# Designing a helical minibinder against an MmcQ/YjbR family protein

A tryptophan on a β-strand marked this site, surrounded by lysines, asparagines, an aspartate and a phenylalanine. The target was an MmcQ/YjbR family DNA-binding protein from a Verrucomicrobiales bacterium, possibly just one domain of it. All structures and binding effects here were computed, and none were measured.

Target sequence: MVDSKPVQFIRGTATALPEVEEGSVCNKTAFKAGKKNFLFLGSDGEGYDVKLKLQESLEEAAEFSTGQGESINVGSNGWVDLEFSHDKSLPQPVLVRWIRESYQLLVPRKLHSKLEGN

Starting binder, 72 residues: QRRLDDDDLTDAERAARYRRAMRRFMARLRAYGPRIAREFLRRYGGALIQSAEGGNVDILDMLDHELDKLAQ

Backbone model:
Amino acid sequence: MVDSKPVQFIRGTATALPEVEEGSVCNKTAFKAGKKNFLFLGSDGEGYDVKLKLQESLEEAAEFSTGQGESINVGSNGWVDLEFSHDKSLPQPVLVRWIRESYQLLVPRKLHSKLEGN
Amino acid sequence: QRRLDDDDLTDAERAARYRRAMRRFMARLRAYGPRIAREFLRRYGGALIQSAEGGNVDILDMLDHELDKLAQ
Repeated sequence: MVDSKPVQFIRGTATALPEVEEGSVCNKTAFKAGKKNFLFLGSDGEGYDVKLKLQESLEEAAEFSTGQGESINVGSNGWVDLEFSHDKSLPQPVLVRWIRESYQLLVPRKLHSKLEGN
Repeated sequence: QRRLDDDDLTDAERAARYRRAMRRFMARLRAYGPRIAREFLRRYGGALIQSAEGGNVDILDMLDHELDKLAQ
């Protein structure tokens, strides 16, 4: 199955971050760096879902819980679920910021500067 | 040679942190009763096993969120 455009964008955004590897958790793609998972991406014929962790952007995410057919669930521990049909997505700049925030929260800072380790 | 990526914990410290988190998680899971526990394990048992294989508290933390959702 070919990934939809939104799914391709999410995958590309995640893999552009330093030291990212793909794995699998419960049939969802798990993106990790330094053995820390920061993004989970699921996709099927109905749509796609994204799980990531936020701190600074939690209020922003809660305000996105209404609107254009997306479903957003903000957890009390900072994990946020986003569910979309394949023809819908958050604005790309918002998703890039949230994916980056999740990475920064969960992946050790030394991996952020791994460019020095080469 | 690839450097070891970690959060500056020893293996023993990482294992201890994971065991504490897992103990708390299992207590919460049991507190919801057998119907919720069976449904959670049906959906997320694989992820729970993966968290244990790596001592991975971030997967377990995400699963805490999934348990809250299931119990609503």

In the starting model, the binder's third helix lay across the target's tryptophan, W79, and reached its neighbours N37, F40, K51 and D81. Every replacement below was made in the binder, and each design was compared with the baseline, the best design up to that point.

## Design 1: D6→W and R43→W

With D6→W in a loop and R43→W in helix 2, predicted binding was unchanged. D6 had grazed target P108, whereas W6 rested against target K36. Position 43 only brushed target C26 with either side chain. Extra aromatic bulk at the rim brought no evident benefit.

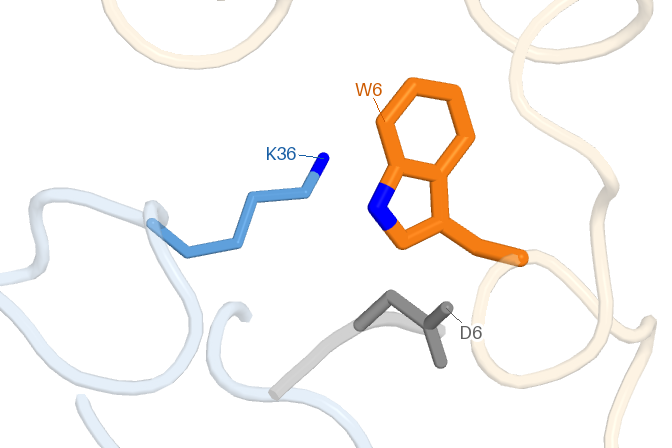
D6→W beside target K36, with the old binder laid onto the new pose, the old side chain gray, the new one orange and target residues blue. In every panel, a dashed line is a polar contact in that particular model; the text follows the consensus of the predictions, so the two can differ.

## Design 2: L4→S and D61→S

Predicted affinity held steady after L4→S in the loop and D61→S in helix 3. Position 4 went from no lasting contact to skimming target L105, V107 and P108. S61 kept hydrogen bonds to target N77 and W79 but lost the aspartate's salt bridge with K53. New contacts from binder H65 to target N73 and G75 may have compensated.

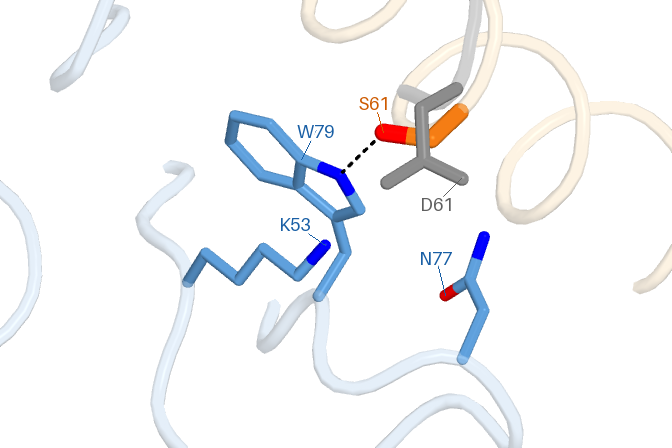
D61→S with target K53, N77 and W79.

## Design 3: R17→F

R17→F in helix 1 left predicted binding about the same. The arginine had sat near target K36, positive beside positive, and the phenylalanine made no persistent contact. Removing that possible repulsion was not enough to matter here.

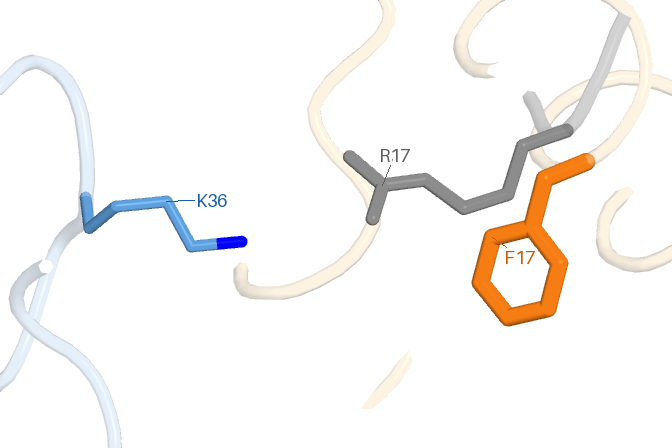
R17→F with target K36.

## Design 4: V57→T and K69→L

V57→T and K69→L, both in helix 3, made no real difference to predicted affinity. Position 57 stayed marginal to target K36. L69 still lay against target N73 and D81, but lost both a salt bridge with D81 and an unfavorable approach to K51. Those effects may have cancelled.

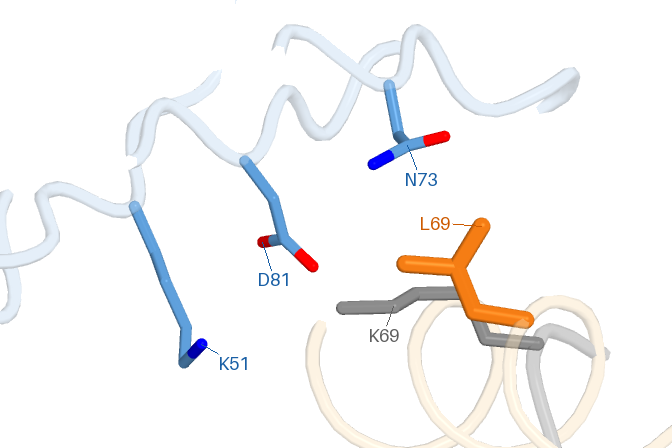
K69→L with target K51, N73 and D81.

## Design 5: D64→E and H65→D

Predicted affinity rose with D64→E and H65→D in helix 3, and this became the baseline. The longer E64 hydrogen-bonded to target N77, which D64 had hardly reached. H65 had leaned on target W79 and bonded to D81. D65 instead nestled against G75, N77 and W79, hydrogen-bonding to the backbone of S76, N77 and W79. A carboxylate suits exposed backbone NH groups, though either replacement could have supplied the gain.

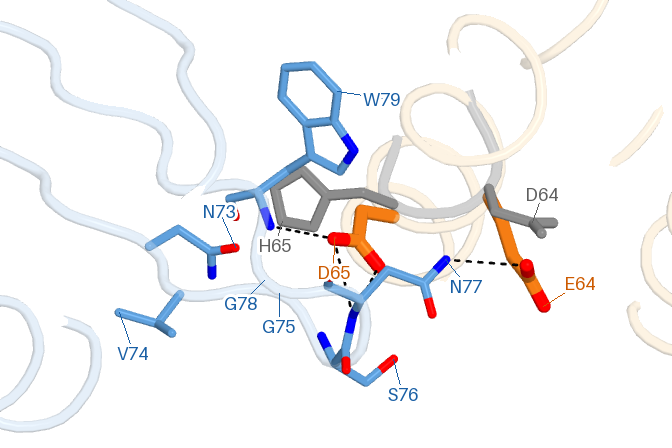
H65→D and D64→E with the target stretch from N73 to W79.

## Design 6: R17→Q and M62→F

R17→Q in helix 1 together with M62→F in helix 3 was predicted to weaken binding severely. No reliable pose emerged, so the new contacts could not be read. R17 had merely been near target K36, while M62 had fitted against F40, K51 and W79, making the central position the likelier suspect.

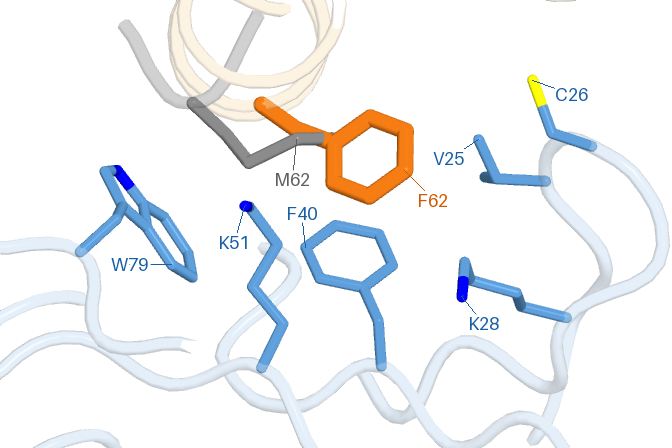
M62→F with target V25, C26, K28, F40, K51 and W79.

## Design 7: Q50→R and E64→A

Predicted affinity fell sharply with Q50→R in helix 2 and E64→A in helix 3. Q50 had bonded to the target backbone at S24 and touched V25, and E64 had bonded to N77. Alanine cannot make that side-chain bond, and arginine brought positive charge to a lysine-rich site. Without a trustworthy pose, both explanations remained guesses.

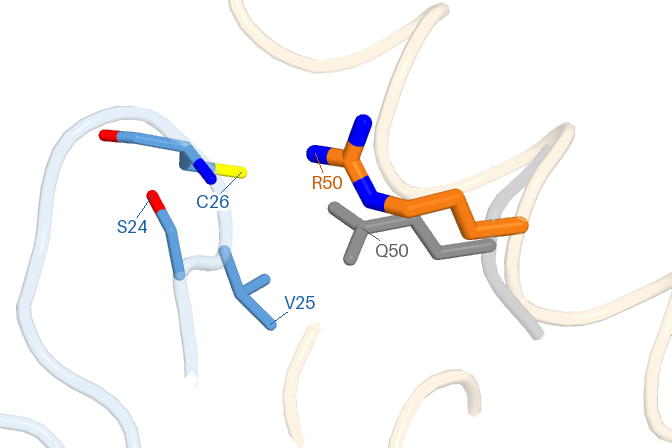
Q50→R with target S24, V25 and C26.

## Design 8: Y44→L and E64→L

Y44→L in helix 2 and E64→L in helix 3 reduced predicted binding. L44 sat more firmly on target C26 than the tyrosine had, but L64 could not keep the hydrogen bond to target N77 and scarcely touched it. This hinted that the loop preferred a polar partner at 64.

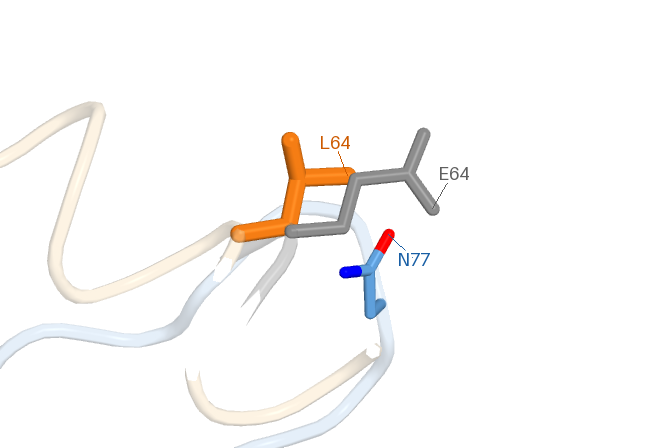
E64→L with target N77.

## Design 9: A47→W and D65→L

Predicted binding was essentially unchanged by A47→W in helix 2 and D65→L in helix 3. Where alanine had grazed target V25 and C26, W47 covered both, along with K28 and F40. L65 gave up the aspartate's backbone bonds and lay against target N73, W79, V80 and D81. Added nonpolar contact plausibly offset the lost polar bonds.

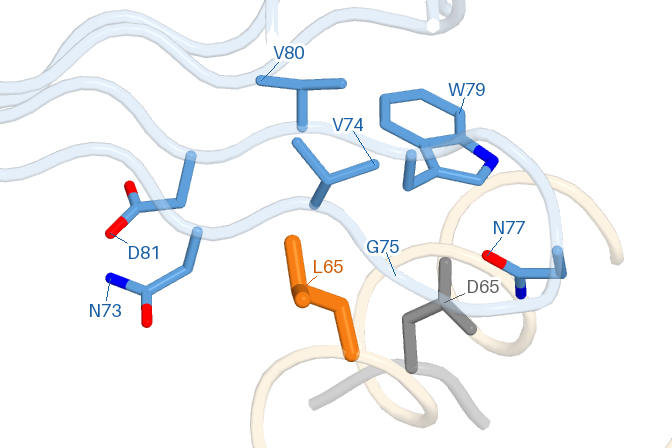
D65→L with target N73, V74, G75, N77, W79, V80 and D81.

## Design 10: M62→F

M62→F alone, in helix 3, made predicted affinity fall steeply, again without a dependable pose. This replacement was therefore sufficient for a loss like that in design 6. On this baseline, a rigid ring may not have fitted where flexible methionine had settled among target F40, K51 and W79.

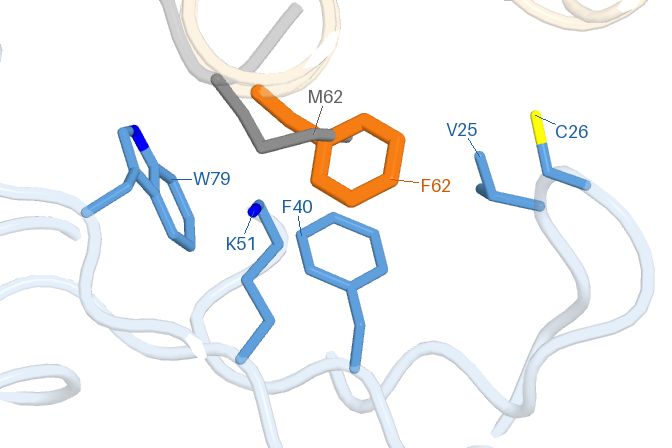
M62→F with target V25, C26, F40, K51 and W79.

## Design 11: E66→L

E66→L in helix 3 was predicted to strengthen binding and was carried forward. The glutamate had formed a salt bridge with target K51 but also sat near the negative D81. Leucine kept the contact with K51 and shed both charge interactions. On this baseline, the bridge may not have repaid the repulsion and the cost of shielding a charge from water.

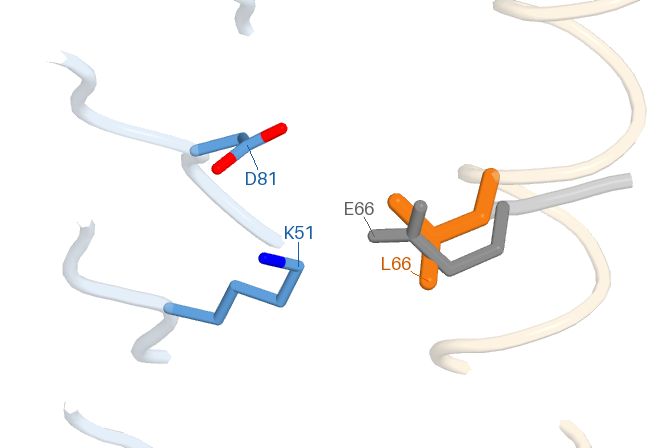
E66→L with target K51 and D81.

## Design 12: D65→S

Predicted binding was reduced by D65→S in helix 3. Serine retained a hydrogen bond to the backbone of target W79 but lost the aspartate's hold on G75, S76 and N77. Binder D61 also lost its bonds to target K53 and W79. Serine was probably too small to support this part of the interface.

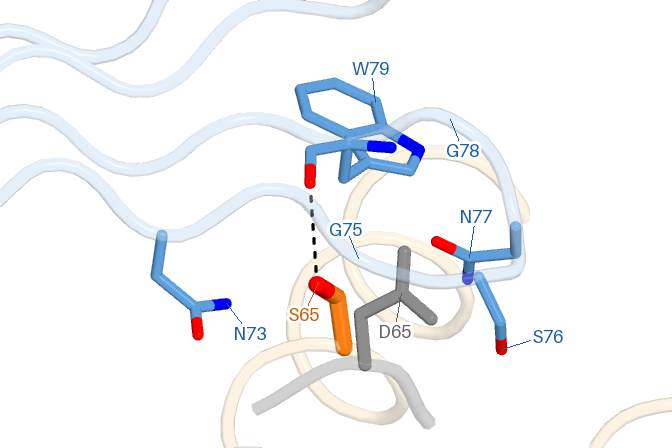
D65→S with target N73, G75, S76, N77, G78 and W79.

## Design 13: E64→H and D65→Y

A large fall in predicted affinity followed E64→H and D65→Y in helix 3. H64 lost the bond to target N77. Y65 lay against target G75 and W79 and bonded to D81, but made none of the aspartate's backbone bonds. The rings apparently offered too little in exchange, although their separate effects were unknown.

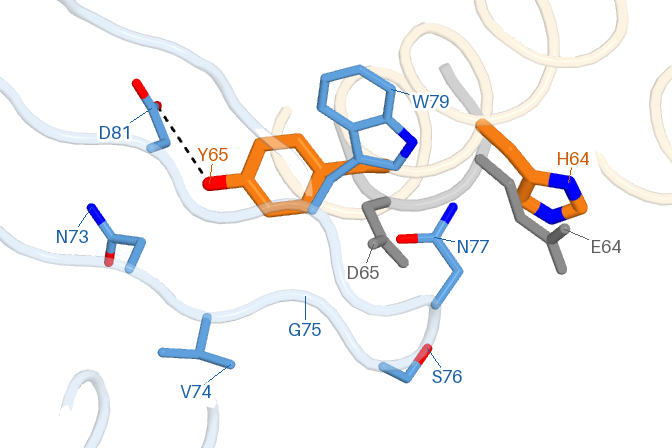
D65→Y and E64→H with target N73 through N77, W79 and D81.

## Design 14: D61→Q and M62→F

Combining D61→Q and M62→F in helix 3 was predicted to weaken binding greatly. Q61 kept a bond to target W79 but lost those to K53 and N77. F62 left W79 and spread across target V25, C26, K28, F40 and K51. Meanwhile, binder D65 lost its backbone bonds to target S76 and N77, suggesting that the ring and the aspartate favored different placements of the helix.

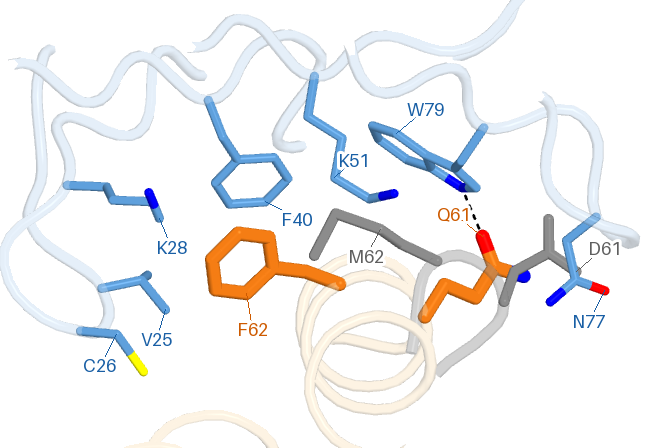
M62→F and D61→Q with target V25, C26, K28, F40, K51, N77 and W79.

## Design 15: R17→Q and L66→E

R17→Q in helix 1 and L66→E in helix 3 improved predicted binding, giving a new baseline. Position 17 had no stable contact before or after. E66 regained its salt bridge with target K51 and its proximity to D81, and binder D58 gained hydrogen bonds to target N37.

This sequence differed from design 5 only by R17→Q, which pointed to glutamine as helpful. The contacts did not explain why, especially as R17→F had been neutral.

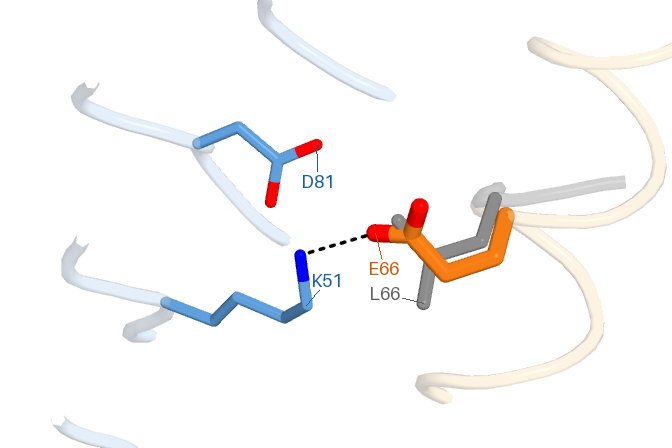
L66→E with target K51 and D81.

## Design 16: D65→N and E66→D

Predicted affinity fell with D65→N and E66→D in helix 3. D66 kept the salt bridge with target K51 but no longer rested against it. N65 held target W79 while losing G75, S76 and N77. A neutral amide may have gripped that loop less well than a carboxylate, though the shorter D66 could also have contributed.

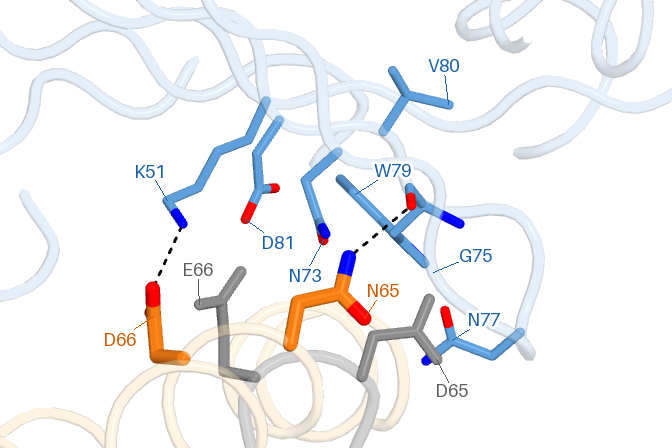
D65→N and E66→D with target K51, N73, G75, N77, W79, V80 and D81.

## Design 17: M62→F and D65→L

With M62→F and D65→L in helix 3, predicted affinity rose, and both entered the baseline. F62 traded methionine's contact with target W79 for V25, C26 and K28, keeping F40 and K51. L65 left the target loop to lie against K51 and D81, while binder D58 picked up W79.

Design 6 had differed from this one only in having D65, so leucine changed how F62 fared. Releasing the backbone bonds probably let the helix shift to accommodate the ring.

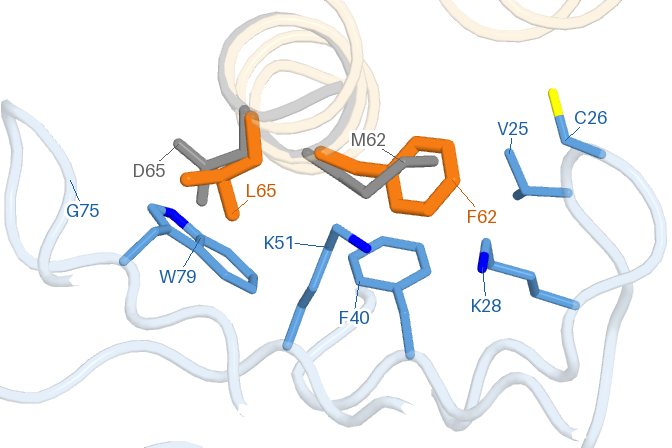
D65→L and M62→F with target V25, C26, K28, F40, K51, G75 and W79, the old binder laid onto the new pose.

## Design 18: A37→L and L65→S

Predicted binding was greatly reduced by A37→L in helix 2 and L65→S in helix 3. Binder position 37 made no lasting target contact either way. S65 hydrogen-bonded to target K51 but lost leucine's snug fit against K51 and D81, and binder D61 and E64 lost bonds to target N77 and S76. Serine again looked too small, although an indirect effect of L37 was possible.

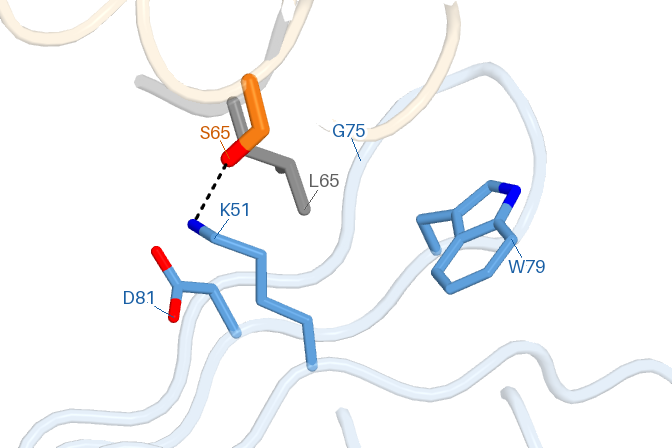
L65→S with target K51, G75, W79 and D81.

## Design 19: F62→L and L65→N

F62→L and L65→N in helix 3 lowered predicted affinity substantially. L62 retained target F40 and K51 but no longer reached V25, C26 or K28. N65 left K51 and only skimmed target G75, N77, W79 and D81. The pair seemed to surrender nonpolar contact without recovering the backbone bonds aspartate had made.

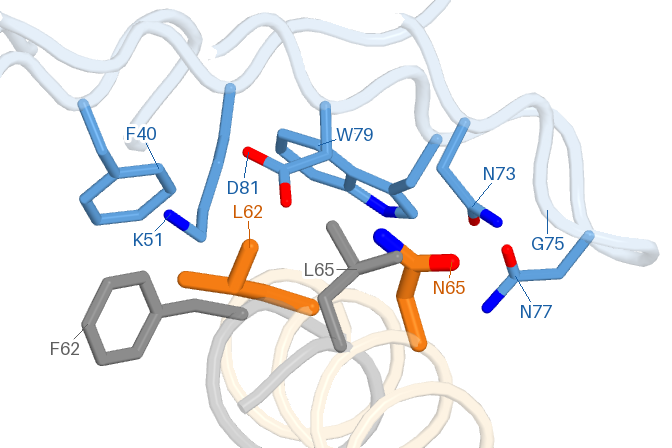
F62→L and L65→N with target F40, K51, N73, G75, N77, W79 and D81.

## What the predictions favor at this site

Design 17 was the best overall, with a confidently modelled interface and far stronger predicted binding than the start. Its net replacements were R17→Q, M62→F, D64→E and H65→L.

Final binder: QRRLDDDDLTDAERAAQYRRAMRRFMARLRAYGPRIAREFLRRYGGALIQSAEGGNVDILDFLELELDKLAQ

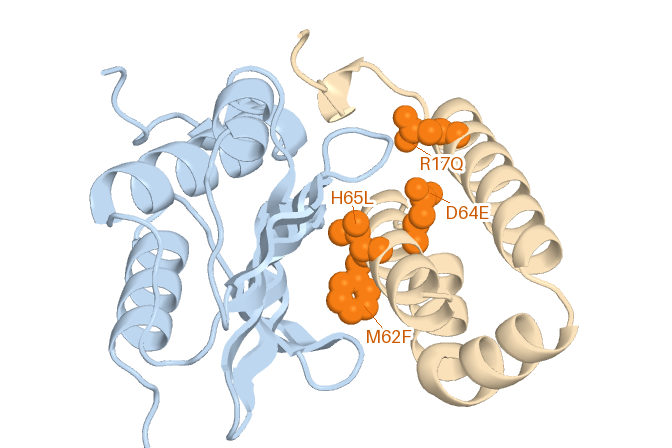
The whole final complex, with the target pale blue, the binder pale orange and side chains that differ from the start as orange spheres.

The predictions favor treating binder positions 62 and 65 in helix 3 as a pair. The best combination was phenylalanine over target V25, C26, K28, F40 and K51, with leucine against K51 and D81. Methionine with an aspartate bonded to the target backbone was an alternative.

Around that core, the models favor hydrogen-bonding side chains: binder Q50 at target S24, D58 at N37, D61 at N77 and W79, and E64 at the S76–N77 loop. Serine at 61 was tolerated in one design, and D58 was never varied. Binder E66 and K69 formed salt bridges with target K51 and D81 respectively, but leucine was workable at each. Glutamine was favored at 17 for unclear reasons.

The predictions argue most clearly against pairing F62 with D65 and against serine at 65. Asparagine or tyrosine at 65 and loss of the acid at 64 also accompanied weaker predicted binding, though always alongside another replacement.